# Designing a minibinder for a DUF1684 domain-containing protein

The target is a DUF1684 domain-containing protein from the Terrabacteria group.

Target sequence: MARTQESAVARWRRDKDRYFESSPDAPVEGPFAGLTYYPEDGAYAVEALLEPFDPPQTVWLTTSAGDAQPYRRYGRATFTLAGRTLQLTLFVPAHLASGEPERFFIPFRDATSGTETYGAGRYLEAGAATGGRVTLDFNYAYHPFCAYSARYRCPLPPAENHLGVPIRAGERLPDAPREG

Starting binder: MERDIELPNGLLLRIVRDEENGLYYVMLFDVDDDGEFPVGYAVFKDPDDIPNEHLKEKVKDAFR

This is the structural model for those sequences.
């Protein structure tokens, strides 16, 4: 059979679904009912202005198990989404070397958390900054492993990363309420 | 210390031992020509605390 063209997001979703369905390493315990996503939407891939903190500070993010894990609080990313100016703080796991990070970890909550998406929030990662800017593509936002099993220990989004608006992109909970 | 394990369907499991902080990072990526795209992320103090037995064995074997 010839392969049809699919977007990078669609490929990512297909590969993730296959892993969750069939891999013995997957975090799902018991029957797997599939993963649910918002429709892919290019409006949720935004460019953010990154303002690094000088110096970045090590902070300890609380986990779902009540303990804490170290991250470097690297900087603030400012972006516009649907006419709203928003900010997210970007973190770097403590094990990565100092200097210019190649990847950022962005735990966040938004107005969908606890209704349309996992209540403790979601994760987004971003690549290296270029010219003081970083791309935030929320179509790749994903649920922490603890959304699938409470036995996993997951960093919780700090209050500064609680957005007051809905980010309707990326992974969501199944059986979402009917939208008006 | 870092170990990469290739999984089926273009996935990569990256296991990192952070000896300074006493942590194991377990990261799952979907890999294509454009790079690595995160699928999952978990951190543990002790590999014996990893809930999934297959994942636990991979983490323990990575740093034997």

All structures and binding effects here are computed rather than measured, so they may be mistaken.

## Leu11Met

Q: What does methionine in place of the binder's Leu11 do?

A: The mutant performs about the same in silico. Leucine rests against the target's Tyr19, and the longer methionine also reaches target Asp15, while binder Leu55 loses a backbone hydrogen bond to target Asp25. The starting design remains the incumbent.

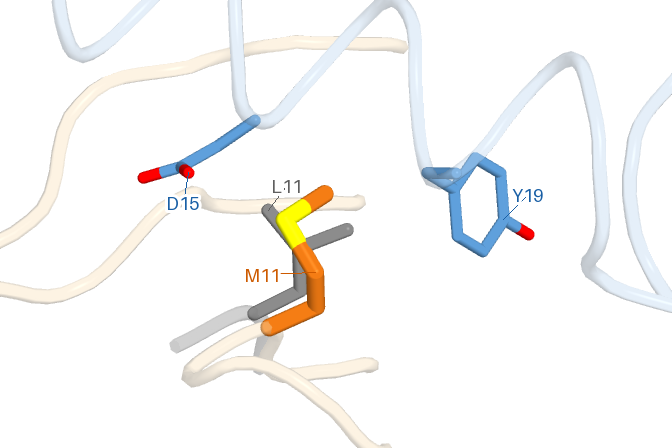
Leu11Met beside target Asp15 and Tyr19, with the old side chain gray, the new one orange and target residues blue. These views use one predicted model apiece and draw its polar contacts as dashes; some don't hold up in repeat predictions, and the text doesn't count them.

## Tyr25Glu, Asp32Asn, Lys45Phe, Pro51Asp

Q: How does the binder fare with glutamate in place of Tyr25, asparagine for Asp32, phenylalanine for Lys45 and aspartate for Pro51?

A: It is a far poorer predicted binder. Glu25 trades ring packing on the target's Pro93 and His95 for a hydrogen bond to that histidine, and neutral Asn32 loses the salt bridge to target Arg11. Phe45 meets target Asp67, while Asp51 pairs with target Arg151 but leaves Tyr152. The new contacts apparently cannot offset the losses.

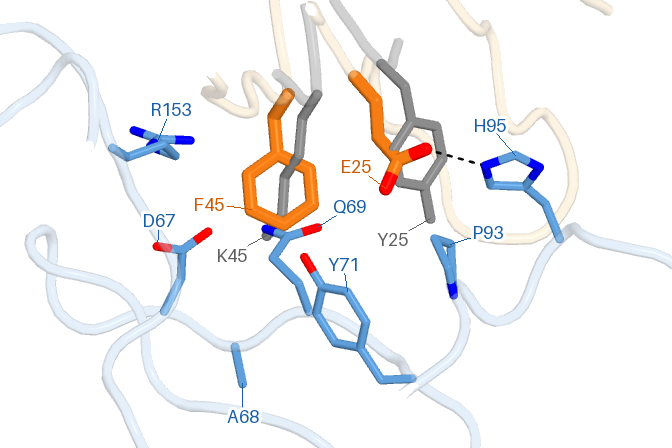
Tyr25Glu and Lys45Phe, with target Asp67, Pro93 and His95.

## Pro38Thr, Val39Leu, His54Pro

Q: What about threonine in place of the binder's Pro38, leucine for Val39 and proline for His54?

A: This mutant underperforms in silico. All three positions keep their partners, and Thr38 adds a hydrogen bond to target Glu125. Elsewhere, binder Asp30 leaves target Trp12, and Leu55 loses its bond to target Asp25. Larger side chains on the fourth strand, or proline in the helix, may disturb the fit.

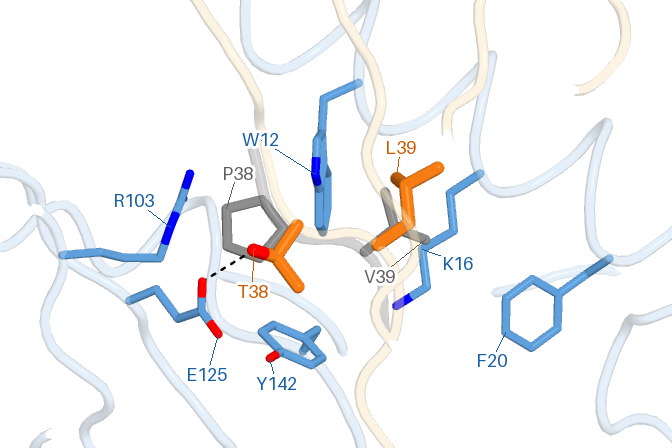
Pro38Thr and Val39Leu near target Trp12, Lys16, Glu125 and Tyr142.

## Asn9Gly, Phe37Trp, Leu55Glu

Q: What happens with glycine in place of the binder's Asn9, tryptophan for Phe37 and glutamate for Leu55?

A: The mutant falls far behind in silico. Trp37 keeps target Tyr140 and adds Trp12, but Gly9 loses a faint touch on target Arg18, and the binder's Leu7 and Tyr41 leave target Tyr19 and Tyr142, respectively. Glu55 retains the backbone bond to target Asp25, though their like charges could repel.

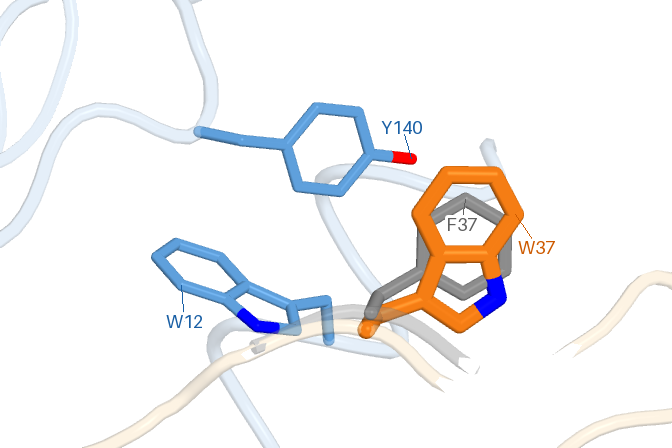
Phe37Trp with target Trp12 and Tyr140.

## Leu28Lys, Asp32Glu, Phe37Trp

Q: How do lysine in place of Leu28, glutamate for Asp32 and tryptophan for Phe37 affect the binder?

A: They make a far poorer predicted binder, whose placement is too uncertain to read new contacts. The original residues meet the target's Tyr19, Arg11 and Tyr140, respectively. A charge where Leu28 lies against an aromatic ring is one plausible problem.

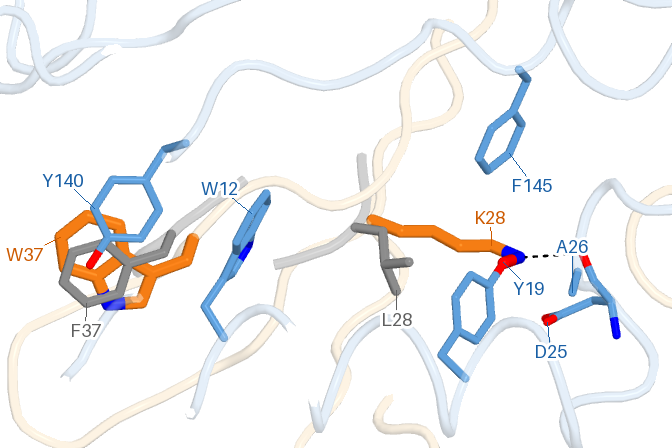
Leu28Lys and Phe37Trp, with target Trp12, Tyr19 and Tyr140.

## Phe29Leu, Asp30Glu, Glu36Gly, Lys58Gln

Q: What if the binder has leucine in place of Phe29, glutamate for Asp30, glycine for Glu36 and glutamine for Lys58?

A: It underperforms badly in silico, with no reliable bound arrangement. In the incumbent, Phe29 lies against target Arg103, Glu36 pairs with that arginine, and Lys58 pairs with target Asp25. Removing those charges may be costly, and glutamate keeps the negative charge that Asp30 holds beside target Asp15.

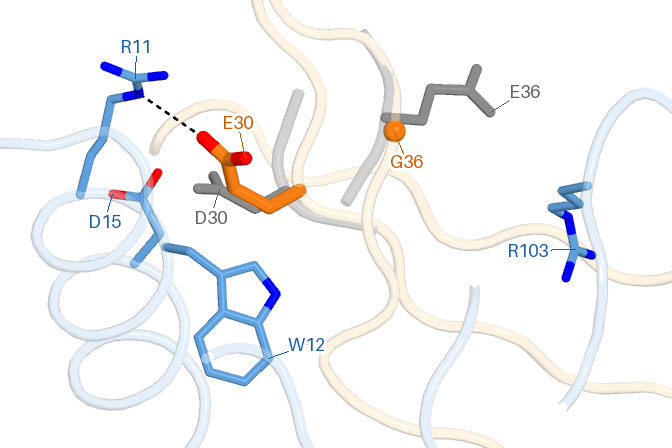
Asp30Glu and Glu36Gly, with target Trp12, Asp15 and Arg103.

## Leu11Ile, Asp18Asn, Asp30Leu, Phe37Met

Q: And isoleucine in place of the binder's Leu11, asparagine for Asp18, leucine for Asp30 and methionine for Phe37?

A: The result is a much poorer predicted binder. Ile11 keeps target Tyr19, Met37 adds target Trp12, and Asn18 only grazes target His95. Leu30 removes the like-charge pairing with target Asp15 but offers it no polar partner. Lost binder contacts with target Tyr19 (from Leu7), Pro70 and Tyr142 may also matter.

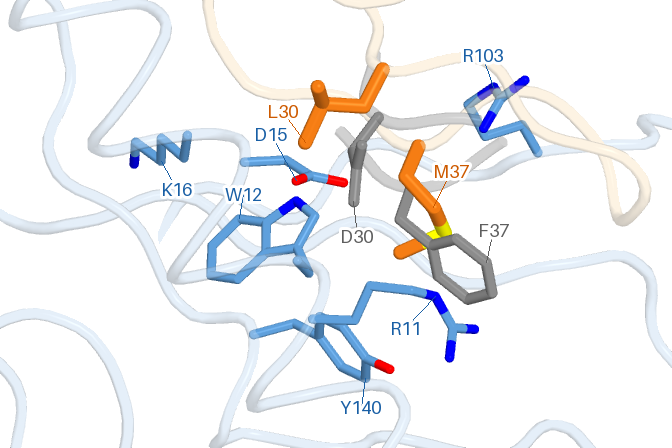
Asp30Leu and Phe37Met, with target Trp12, Asp15, Lys16 and Tyr140.

## Gly10Asn

Q: What does asparagine in place of the binder's Gly10 do?

A: It outperforms the incumbent in silico and is carried forward. Glycine has no lasting target contact, and asparagine only brushes target Asp15. Farther off, binder Val43 gains a backbone hydrogen bond with target Arg153, while Leu23 leaves target Pro70. The benefit may be indirect, since the local contact explains little.

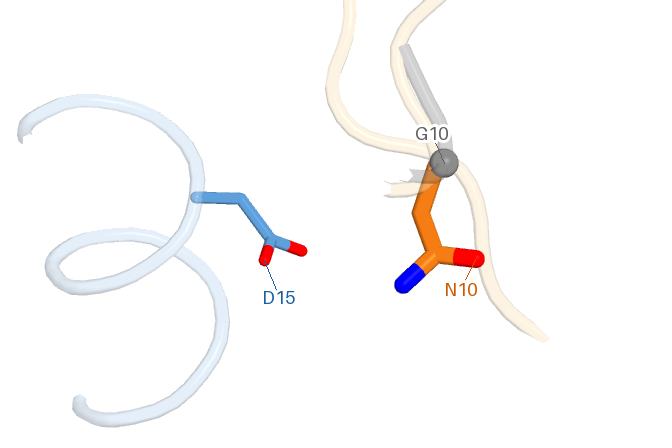
Gly10Asn beside target Asp15.

## Asp18Met, Leu23Thr, Leu55Tyr

Q: Building on Asn10, how does the binder fare with methionine in place of Asp18, threonine for Leu23 and tyrosine for Leu55?

A: It underperforms by a wide margin in silico. Met18 adds target Ala94 to His95, and Thr23 keeps target Gln69. Tyr55 exchanges a backbone bond to target Asp25 for packing on Asp25, Phe145 and Tyr152. Although binder Asn21 leaves target Pro70, contacts mostly grow, so they do not explain the drop.

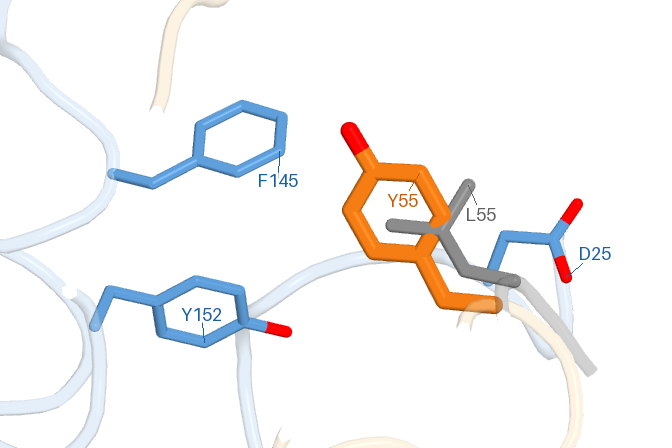
Leu55Tyr with target Asp25, Phe145 and Tyr152.

## Asp30His, Asp33Glu, Val39Ala

Q: What comes of histidine in place of the binder's Asp30, glutamate for Asp33 and alanine for Val39?

A: The mutant roughly ties in silico, so the incumbent stays. His30 replaces the like-charge pairing with a hydrogen bond to target Asp15, Ala39 gains a backbone bond to target Lys16, and position 33 still has no regular partner. The chemistry looks favorable but brings no clear net gain.

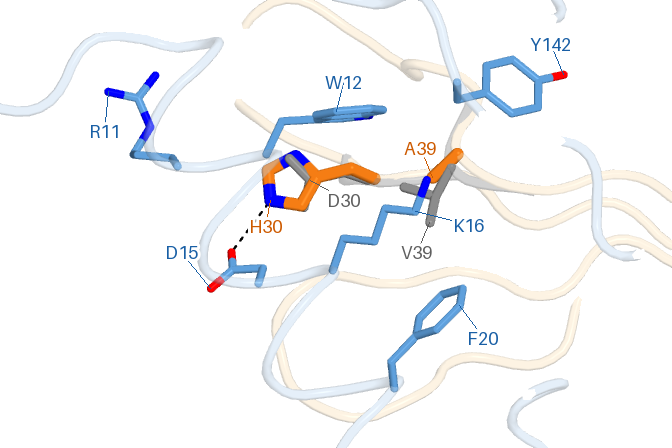
Asp30His and Val39Ala, with target Trp12, Asp15 and Lys16.

## Leu28Ala, Asp32Ser, Asp49Pro

Q: How about alanine in place of the binder's Leu28, serine for Asp32 and proline for Asp49?

A: This is a poorer predicted binder. Ala28 still meets target Tyr19, with less hydrophobic surface to offer. Ser32 reduces the salt bridge with target Arg11 to a hydrogen bond, and Pro49 loses a marginal contact with target Arg151. Any of these could contribute.

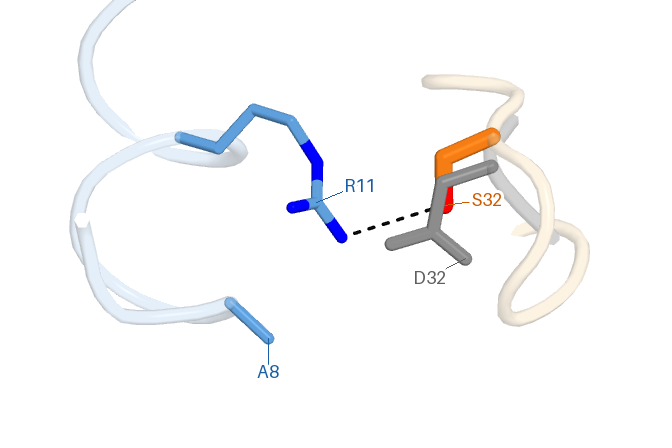
Asp32Ser with target Ala8 and Arg11.

## Asn10Lys, Asp30Tyr, Glu36Gln

Q: What follows from lysine in place of the binder's Asn10, tyrosine for Asp30 and glutamine for Glu36?

A: In silico, the mutant underperforms heavily. Lys10 only skims target Asp15, while Tyr30 hydrogen-bonds to it as histidine does. Gln36 loses the salt bridge to target Arg103, and binder Val39 leaves target Trp12. The missing charge and the bulky tyrosine are both suspects.

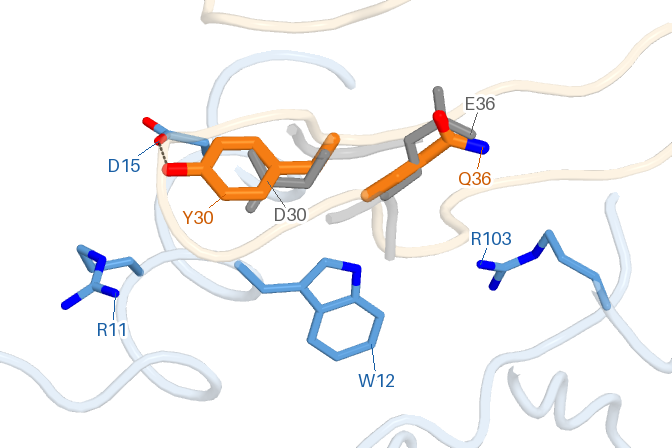
Asp30Tyr and Glu36Gln, with target Trp12, Asp15 and Arg103.

## Asp33Glu

Q: What does glutamate in place of the binder's Asp33 do alone?

A: It gives a comparable predicted binder and is not kept. Neither loop residue holds a target contact, and the charge is unchanged. Small gains and losses elsewhere appear to cancel.

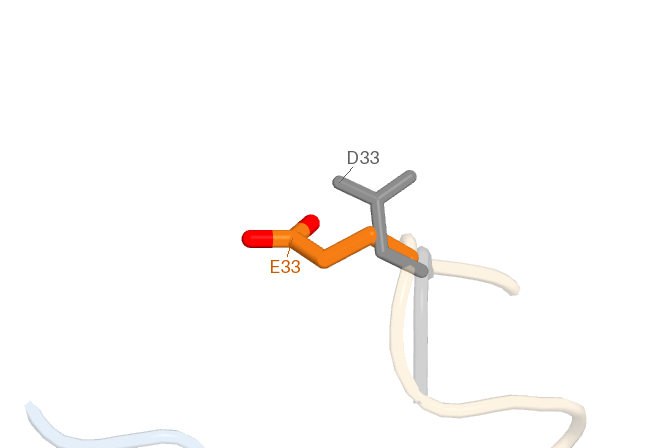
Asp33Glu, with no target residue near enough to draw.

## Tyr25Arg, Phe37Val, Pro51Arg

Q: How does the binder respond to arginine in place of Tyr25, valine for Phe37 and arginine for Pro51?

A: It becomes a far poorer predicted binder. Arg25 hydrogen-bonds to target Tyr71 and His95, and Val37 touches target Trp12 and Tyr140 without an aromatic ring to offer. Arg51 leaves target Tyr152 and brings positive charge beside target Arg151, a likely source of repulsion.

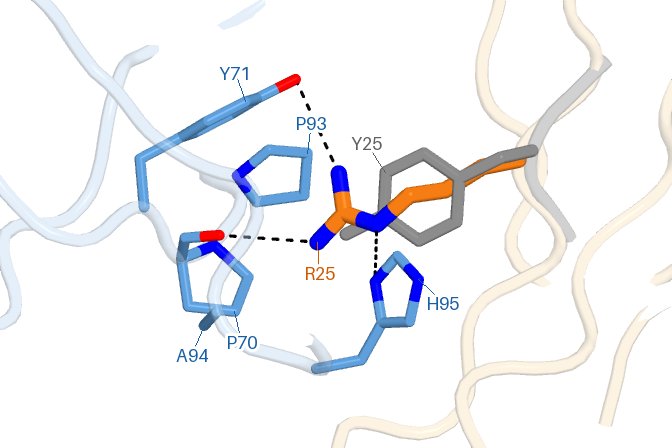
Tyr25Arg with target Tyr71, Pro93 and His95.

## Asn9Gln, Pro38Gly, Val39Ala, Ala42Ser

Q: What happens with glutamine in place of the binder's Asn9, glycine for Pro38, alanine for Val39 and serine for Ala42?

A: The mutant outperforms the incumbent in silico, and all four substitutions join Asn10. Gln9 hydrogen-bonds to target Arg18, and Ser42 to the backbone of target Arg153. Gly38 gives up packing on target Glu125 and Tyr142 but keeps its backbone bond to Trp12. Binder Ala39 and Tyr41 gain backbone bonds to target Lys16 and Phe145, respectively. Smaller side chains may let the fourth strand settle closer, though no substitution can be credited alone.

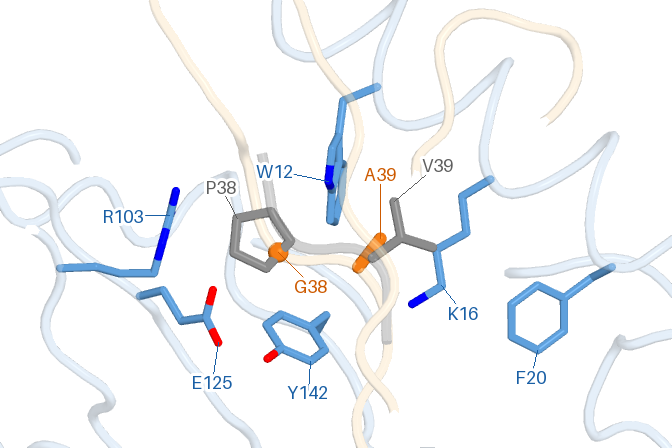
Pro38Gly and Val39Ala, with target Trp12, Lys16, Glu125 and Tyr142.

## Gly40Ile, Lys45Arg, Leu55Arg

Q: What about isoleucine in place of the binder's Gly40, with arginine for both Lys45 and Leu55?

A: This mutant is a much poorer predicted binder, and its position on the target is unresolved. In the incumbent, Gly40 and Leu55 sit just within reach of target Phe145, and Lys45 pairs with target Asp67. Isoleucine may crowd the strand, or Arg55 may suit its aromatic surroundings poorly.

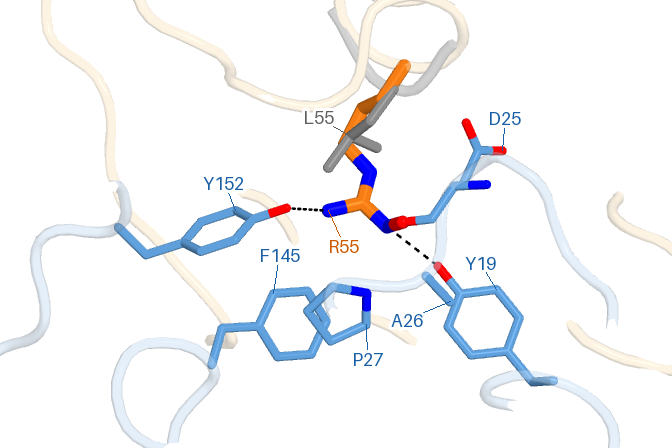
Leu55Arg with target Asp25, Phe145 and Tyr152.

## Leu11Met, Tyr25His, Asp30His

Q: How does the binder fare with methionine in place of Leu11 and histidine for both Tyr25 and Asp30?

A: It is a better predicted binder and becomes the incumbent. Met11 keeps target Tyr19 and shifts from Asp15 to Lys16. His25 keeps target Tyr71 but releases Pro93 and His95. His30 gives up a salt bridge to target Arg11, yet swaps a like-charge pairing for a hydrogen bond to target Asp15, which binder Asn10 now also bonds. Met11 and His30 each appeared in earlier ties, so the gain may depend on His25 or on the combination.

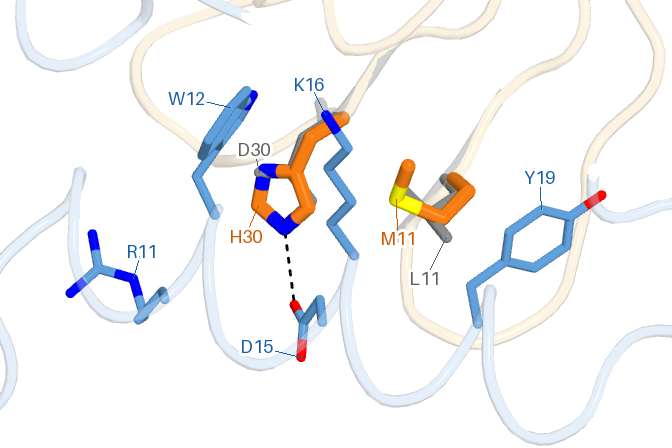
Asp30His and Leu11Met, with target Trp12, Asp15, Lys16 and Tyr19.

## The resulting design

That mutant is the best overall and far outperforms the starting design in silico, with a confidently modelled interface. It carries Gln9, Asn10, Met11, His25, His30, Gly38, Ala39 and Ser42.

Final binder: MERDIELPQNMLLRIVRDEENGLYHVMLFHVDDDGEFGAGYSVFKDPDDIPNEHLKEKVKDAFR

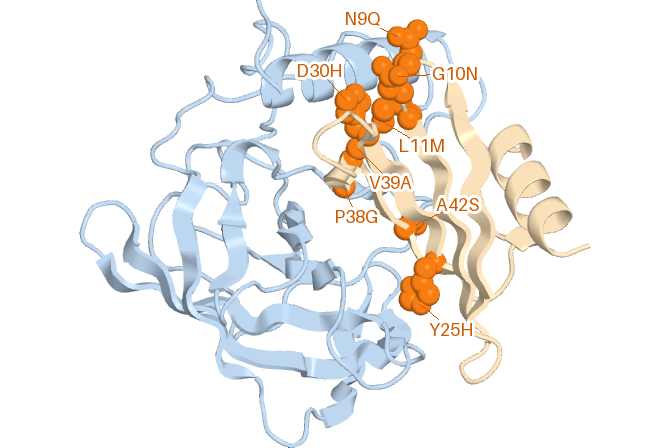
The final complex, with the target pale blue, the binder pale orange and side chains changed from the start as orange spheres.

## What this target wants

The predictions favor a close-fitting fourth strand, with small residues at binder positions 38 to 40 and backbone hydrogen bonds to the target's Trp12, Lys16, Phe145 and Arg153. Around them, binder Phe37 meets target Tyr140, Tyr41 lies against target Phe105, Tyr123 and Pro155, and Ser42 and Phe44 meet target Tyr152.

Along the target helix bearing Asp15, Arg18 and Tyr19, they favor neutral hydrogen-bonding side chains at binder positions 9, 10 and 30, and hydrophobic ones at 7, 11 and 28. The favored designs also keep a ring at binder position 25 and the salt bridges from binder Asp32, Glu36 and Lys58 to target Arg11, Arg103 and Asp25, respectively.

The predictions argue against removing those charges, enlarging positions 38 to 40, charging positions 25, 28 or 51, and replacing Phe37 or Leu55. These warnings come from combined substitutions, so each is tentative. Extra contacts alone do not reliably make a better predicted binder.